Designing a minibinder for ribosomal protein uS8m

The target is the small ribosomal subunit protein uS8m from Dothideomycetes.

Target sequence: MSLVNLAHVCSHMQNASLARLGLTSVPLSKLHLSLSLLLQKQGFLSTVTLGGPTPPAKLLPPTHSDDAPSASSTTVQEAEHVTQQNRASRRLWLGMKYWDGEPVLRKMQLLSKPTKRIWLSSNELGEIVRGKDCKFVRGLRQVGECIFVSTDKGIMEARECVERKIGGQVLCRVW

Starting binder sequence: GGEEERREREFRRLLMILITLYEYLKLSPEEAPKMVFQIADILGISEEVAERAVKEFLKYVRENQ

The two are predicted to dock like this:
Amino acid sequence: MSLVNLAHVCSHMQNASLARLGLTSVPLSKLHLSLSLLLQKQGFLSTVTLGGPTPPAKLLPPTHSDDAPSASSTTVQEAEHVTQQNRASRRLWLGMKYWDGEPVLRKMQLLSKPTKRIWLSSNELGEIVRGKDCKFVRGLRQVGECIFVSTDKGIMEARECVERKIGGQVLCRVW
Amino acid sequence: GGEEERREREFRRLLMILITLYEYLKLSPEEAPKMVFQIADILGISEEVAERAVKEFLKYVRENQ
Repeated sequence: MSLVNLAHVCSHMQNASLARLGLTSVPLSKLHLSLSLLLQKQGFLSTVTLGGPTPPAKLLPPTHSDDAPSASSTTVQEAEHVTQQNRASRRLWLGMKYWDGEPVLRKMQLLSKPTKRIWLSSNELGEIVRGKDCKFVRGLRQVGECIFVSTDKGIMEARECVERKIGGQVLCRVW
Repeated sequence: GGEEERREREFRRLLMILITLYEYLKLSPEEAPKMVFQIADILGISEEVAERAVKEFLKYVRENQ
């Protein structure tokens, strides 16, 4: 897990929103894939697709809602072929969302830094979810505001951590 | 019914993600399934569909060894 790379992703996403981009990309990694899918689930992103160093003419979102037939056995063979040719250049392509001319994703702030990592228990995350400050982490106070946490069971949003009674290393705040 | 078509789309999506984890991110055939169950939960895809995708993925891995 690389907090330096996550810091770059946070800055990049804020810059993409400021520039009003419809589509942007981040490097492919386990952390970035999980976080991007969580951002989509929380409503911050419209699409999350795997692609090359240039935007694909037609995005292949992880949902495959409209173009799912291509995920069959043929797609598996094509994915294997692409992996052999240009695996190191693969990126996640992220669709940005806007409401009434304003970005849905406004800020993405790294909370744990490489030099100071913040660990919260499920009880402490419960205080955060209820709007109370805990261990240098401001409580959630805005509608749609999320904190993402790295746990032994994967990356989760703070409310899910409370529900499952699991804590972990806080990664970032998104609003 | 589009429910059967929805489940088939979800299955293909998870299989694509499994292949991505295995081929692009170099997760082992043991690690990739664990992560895809987490991803299925994120996407609102049933465990049944995820188990089907894992089964097909493991067949793919065997046939490409």

Every structure and binding outcome here is a computed prediction, with no laboratory measurement behind it.

1. L25W enlarges Leu25, in the binder's first helix, which rests against target Leu28, Ser29 and Lys30. True or false: this mutant and the starting design, our first incumbent, are predicted to bind about equally? False: the mutant is predicted to bind far worse. It finds no reliable position on the target, perhaps because tryptophan is too bulky for the space leucine fills.

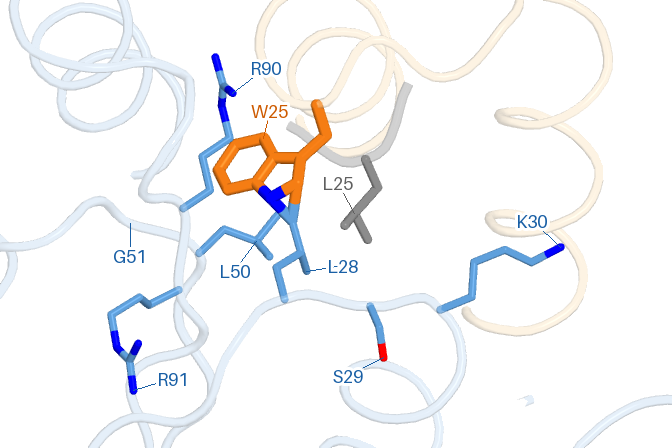
L25W is shown with the old side chain gray, the new one orange and target residues, including Leu28, Ser29 and Lys30, blue. Dashes in these pictures mark polar contacts in a single prediction; the discussion ignores those that don't recur across predictions.

2. R13E reverses the charge of the binder's first-helix Arg13, which grazes target Leu37 and Gln40. Should we expect it to keep, gain or lose binding? It is predicted to keep it, and the incumbent stays. The binder shifts and Glu13 makes no lasting contact, suggesting that arginine contributes little in this pose.

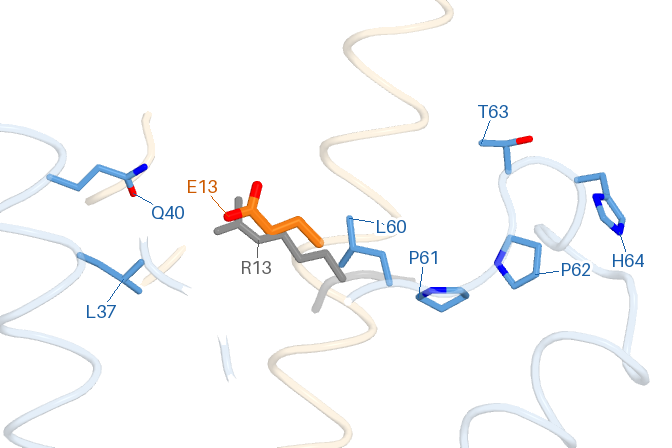
R13E is shown with target residues including Leu37, Gln40 and His64.

3. R12F puts an aromatic ring in the first helix, where binder Arg12 lies against target Ser72. Would the mutant bind less well than the incumbent? No, it is predicted to bind about as well, and is not adopted. Phe12 only brushes target Ala71, Ser72 and Thr75, which probably offer the ring little burial.

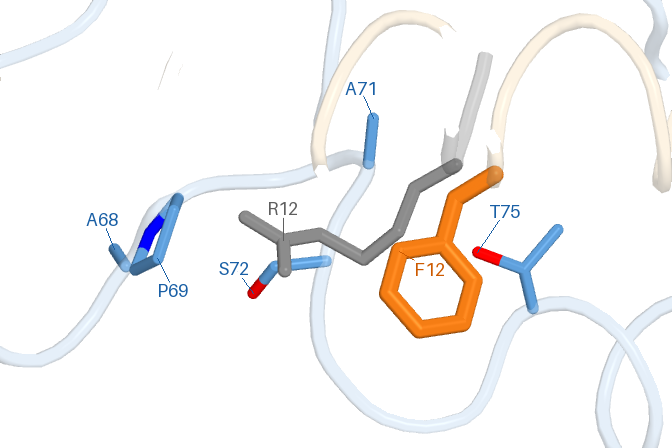
R12F appears with target residues including Ala71, Ser72 and Thr75.

4. T20A trims the binder's first-helix Thr20, which sits against target Leu28 and Leu50. Is it true that mutant and incumbent should bind about equally? No, predicted binding improves, and T20A is carried forward. Ala20 just reaches target Leu50, while binder Ile39 gains contact with target Leu33. Removing a branched, polar side chain from beside two leucines may let the helices settle more comfortably.

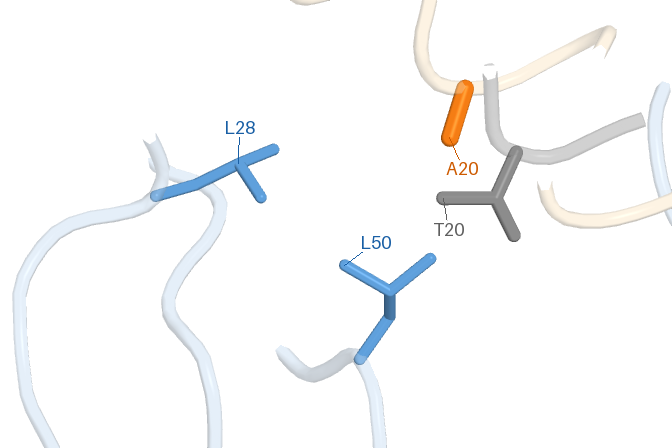
T20A is shown beside target Leu28 and Leu50.

5. L27I replaces Leu27, a binder loop residue that leans on target Lys30, with its isomer. Is binding likely to hold, rise or fall? It is predicted to fall steeply, so leucine stays. No dependable pose emerges, leaving no contacts to explain the loss, although isoleucine's branching near the backbone might strain the loop.

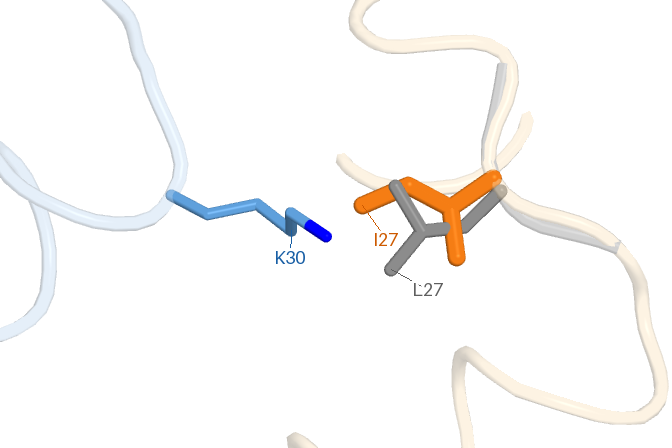
L27I is overlaid on the earlier design's pose, beside target Lys30.

6. M35R puts a positive charge in the binder's second helix, where Met35 lies against target Lys30. Would this weaken binding? Yes, the predicted loss is large, and the incumbent stands. The mutant cannot be placed with confidence. Repulsion between arginine and the target's lysine is a plausible cause.

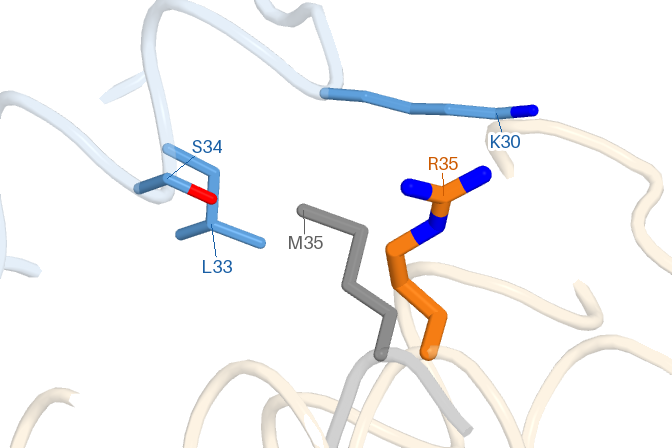
M35R is shown with target Lys30, Leu33 and Ser34.

7. M35F gives the same binder position, next to target Lys30, an aromatic ring. True or false: predicted binding stays about the same? False: it is far better, and M35F joins T20A in the incumbent. Phe35 still meets target Lys30, so no new partner explains the gain. A rigid, flat ring may support the hydrocarbon portion of lysine better than flexible methionine does.

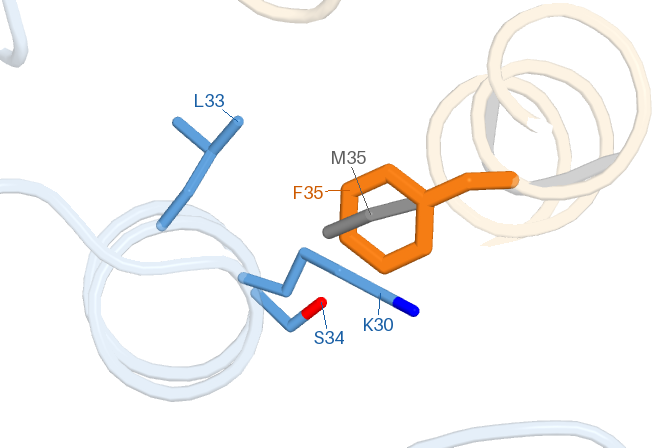
M35F is shown with target Lys30, Leu33 and Ser34.

8. R9P places proline in the first helix, where binder Arg9 lightly touches target Asp66. Is the mutant expected to keep, gain or lose binding? It is predicted to keep it, and is not adopted. Pro9 has no steady partner, while binder Arg13 gains a hydrogen bond to the backbone of target Val48. Proline often disrupts helices, but this peripheral position seems to tolerate it.

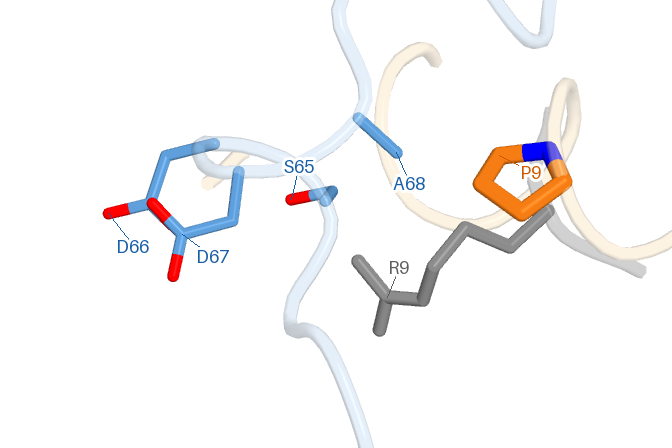
R9P appears with target Ser65, Asp66, Asp67 and Ala68.

9. L25F changes binder Leu25, now resting on target Leu28 and Ser29, to phenylalanine. Would it bind less well than the incumbent? Yes, far less well by prediction, so leucine remains. Phe25 reaches target Lys30 too, but the pose moves: binder Lys26 meets target Arg87, and binder Ile19 leaves target Ala79. As with tryptophan, a ring here probably displaces the binder.

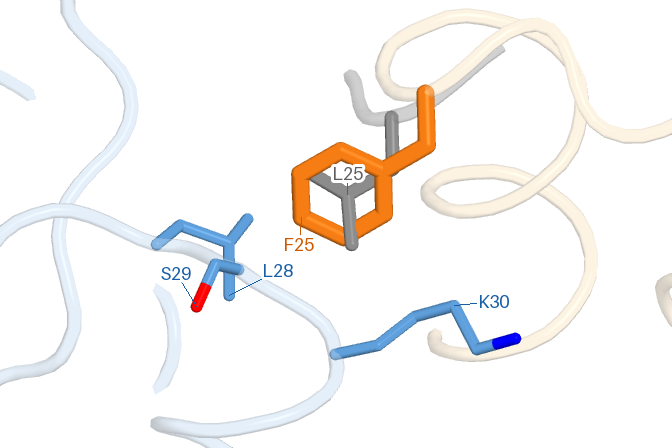
L25F is shown beside target Leu28, Ser29 and Lys30.

10. R13E returns, with binder Arg13 now skimming target Leu37, Gln40, Val48 and His64. Is it fair to claim that mutant and incumbent bind about equally? Yes, they are predicted to, and the incumbent is retained. Glu13 finds no stable partner, and the binder shifts, parting its Ile19 from target Ala79 and its Glu23 from target Thr83. Those contacts appear dispensable.

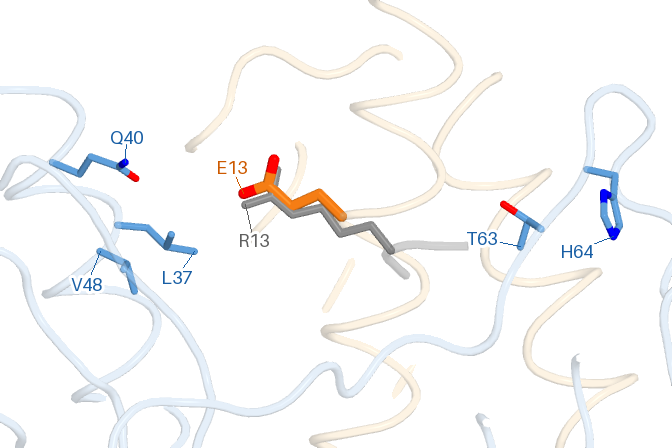
R13E is shown with target Leu37, Gln40, Val48, Thr63 and His64.

11. F35L exchanges binder Phe35, which lies against target Lys30, for leucine. Should binding hold, rise or fall? It is predicted to fall sharply, and phenylalanine stays. Leu35 still touches target Lys30, so the contacts alone do not explain this. Together with methionine and arginine, the result suggests that the ring's shape matters beyond simple hydrophobicity.

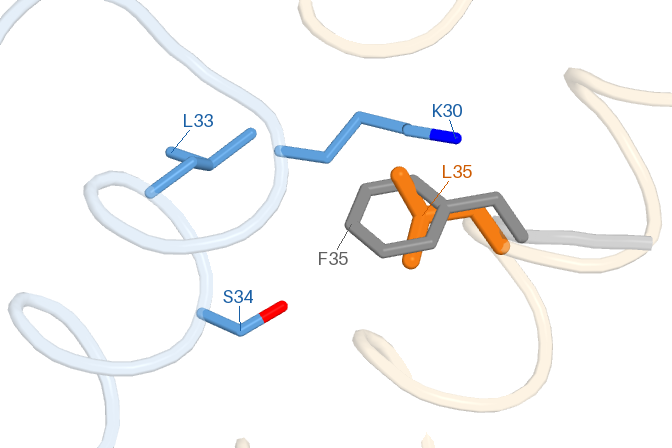
F35L is shown with target Lys30, Leu33 and Ser34.

12. R9Y+Y24L+E31Y+Q38E alters both binder helices. In the first, Arg9 grazes target Asp66, while Tyr24 contacts target Leu28, Leu50, Thr83, Arg87 and Arg90 and hydrogen-bonds to the Thr83 backbone. In the second, Glu31 has no steady partner and Gln38 meets target Lys153. Would the mutant bind less well? Yes, predicted binding is far worse, and the set is dropped. Neither new tyrosine engages steadily, and Glu38 touches target Lys153 and Gly154. Leu24 contacts target Leu28, Asn86 and Arg87, and its backbone hydrogen-bonds to Arg90. Losing target Leu50 and Thr83 here may hurt, but no single substitution can be blamed.

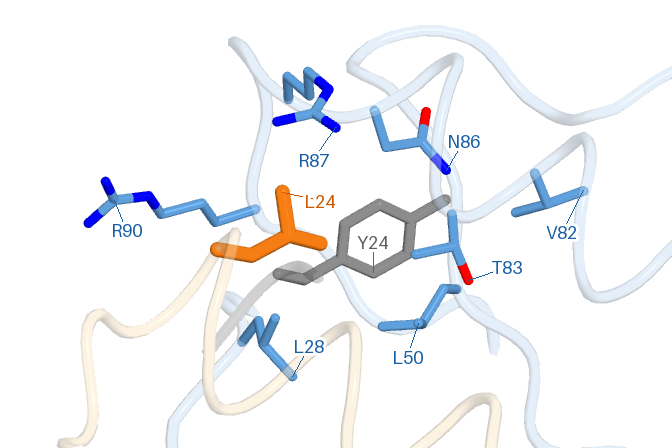
Y24L appears with target residues including Leu28, Leu50, Thr83 and Arg90.

13. L43A shortens the binder's second-helix Leu43, which presses on target Leu37. True or false: mutant and incumbent should bind about equally? False: the mutant is predicted to bind better and becomes the incumbent. Ala43 makes no lasting contact. The binder shifts, and its Arg13 hydrogen-bonds to the backbone of target Val48. Binder Ile19 and Glu23 leave target Ala79 and Thr83, and binder Asp41 loses its salt bridge to target Arg164. The new seating may help, but these contacts do not clearly explain the gain.

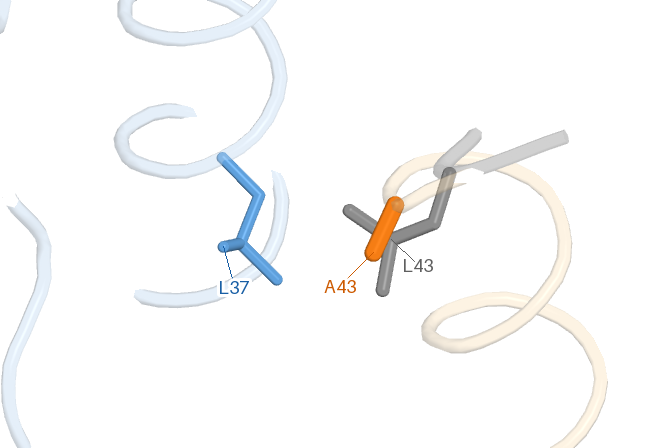
L43A is shown beside target Leu37.

14. M16E+Y24D+A43L+G44D adds three acidic residues to the binder and restores Leu43. In its first helix, Met16 touches target Val82, and Tyr24 touches target Leu28, Ser89 and Arg90. Binder Ala43 and the loop residue Gly44 lack steady partners. Should we expect binding to be kept, gained or lost? A gain is predicted, and all four substitutions are carried forward. In a shifted pose, Glu16 rests on target Leu50 and Leu43 on target Leu37. Asp24 forms a salt bridge with target Arg90 and hydrogen-bonds to its backbone, while Asp44 pairs with target Lys41. Binder Glu23 and Asp41 also bridge to target Arg90 and Arg164, respectively, and the backbone of binder Ile42 hydrogen-bonds to target Lys41. Complementary charge probably helps, though the credit belongs to the whole set.

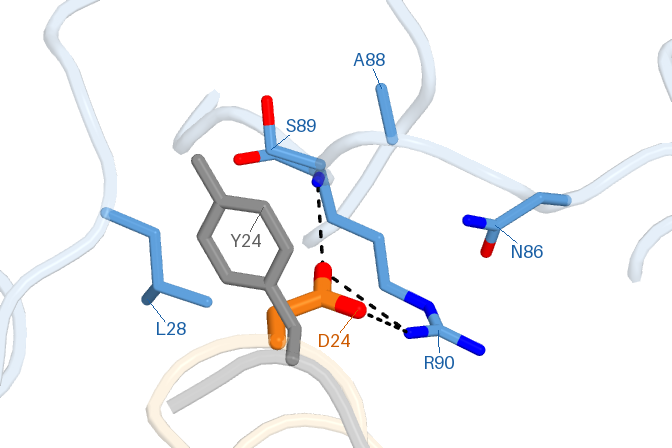
Y24D is shown with target Leu28, Asn86, Ala88, Ser89 and Arg90.

15. I42W enlarges the binder's second-helix Ile42, which nestles against target Ser34, Leu37 and Leu38 and bonds through its backbone to Lys41. Would the mutant bind less well? Yes, it is predicted to, and isoleucine stays. Trp42 keeps the same packing partners, but the pose shifts and the backbone bond disappears, along with the salt bridge from binder Asp44 to target Lys41. Binder Leu25 replaces Leu27 against target Lys30. The bulky ring probably pushes the helix out of position.

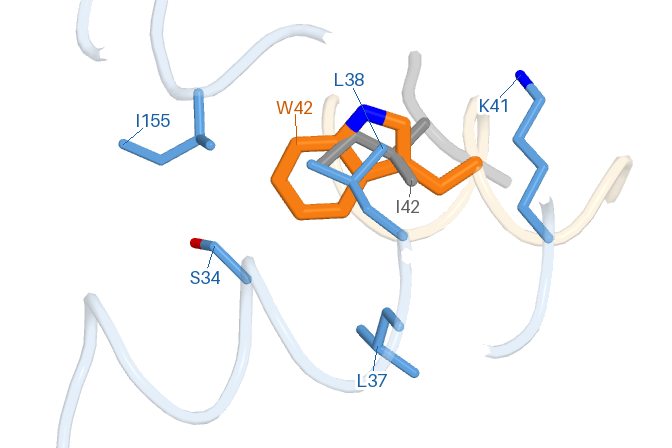
I42W appears with target Ser34, Leu37, Leu38, Lys41 and Ile155.

16. I42V removes one carbon from that same binder isoleucine beside target Ser34, Leu37 and Leu38. Is it true that predicted binding stays about equal? No, it is far worse, and the incumbent holds. Val42 keeps target Leu38 and the bond to Lys41 but loses Ser34 and Leu37. New contacts elsewhere, including binder Ile17 with target Leu33, do not compensate. Valine seems too short to fill this patch.

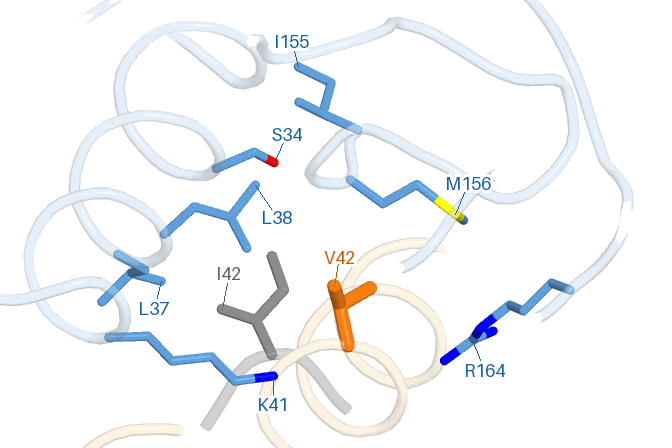
I42V appears with target residues including Ser34, Leu37, Leu38 and Lys41.

17. A20G removes the methyl group of binder Ala20, now lying against target Arg90. Is binding expected to hold, rise or fall? A large fall is predicted, so alanine stays. Gly20 only grazes target Leu50, and the binder moves. Despite new contacts with target Gln40 and Lys30, binder Arg13, Glu16 and Glu23 lose their respective links to target Val48, Leu50 and Arg90. Glycine probably both removes packing and loosens the helix.

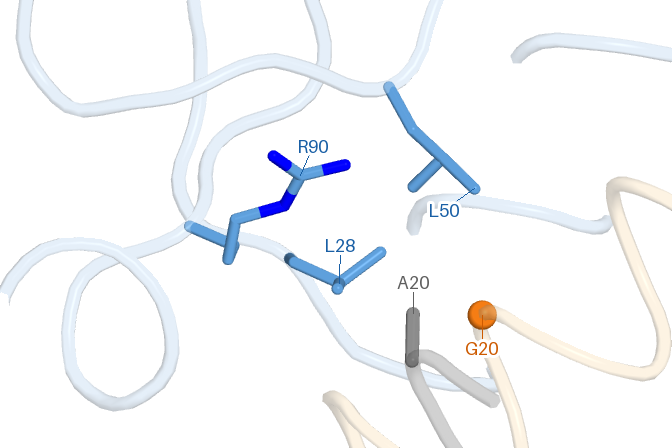
A20G is shown with target Leu28, Leu50 and Arg90.

The best design overall is mutant 14, which carries M16E+T20A+Y24D+M35F+G44D relative to the start and is predicted to bind far better, with a confidently modelled interface.

Final binder sequence: GGEEERREREFRRLLEILIALYEDLKLSPEEAPKFVFQIADILDISEEVAERAVKEFLKYVRENQ

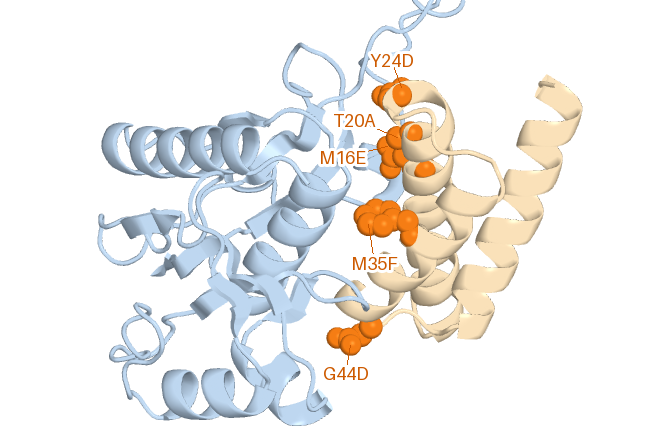
The final complex shows the target in pale blue and the binder in pale orange, with side chains that differ from the start as orange spheres.

The predictions favor closely fitted nonpolar side chains along the target stretch from Leu28 to Leu38. On the binder, that means leucines at 25 and 27, phenylalanine at 35 against target Lys30, and isoleucine at 42 against target Ser34, Leu37 and Leu38. Binder Ile39 shares this surface but is never varied. At binder position 20, alanine does better than either threonine or glycine.

Around that core, the predictions favor acidic binder residues facing basic target ones: Glu23 and Asp24 at Arg90, Asp41 at Arg164, and Asp44 at Lys41. The support comes from a combined mutant, so the worth of each pair is uncertain. Binder position 43 seems to depend on context, since alanine helps alone yet leucine returns in the best design. Positions 9, 12 and 13 tolerate the single substitutions tried.

The changes to avoid in the binder, by these predictions, are aromatic rings at 25, isoleucine at 27, arginine or leucine at 35, glycine at 20, and either tryptophan or valine at 42.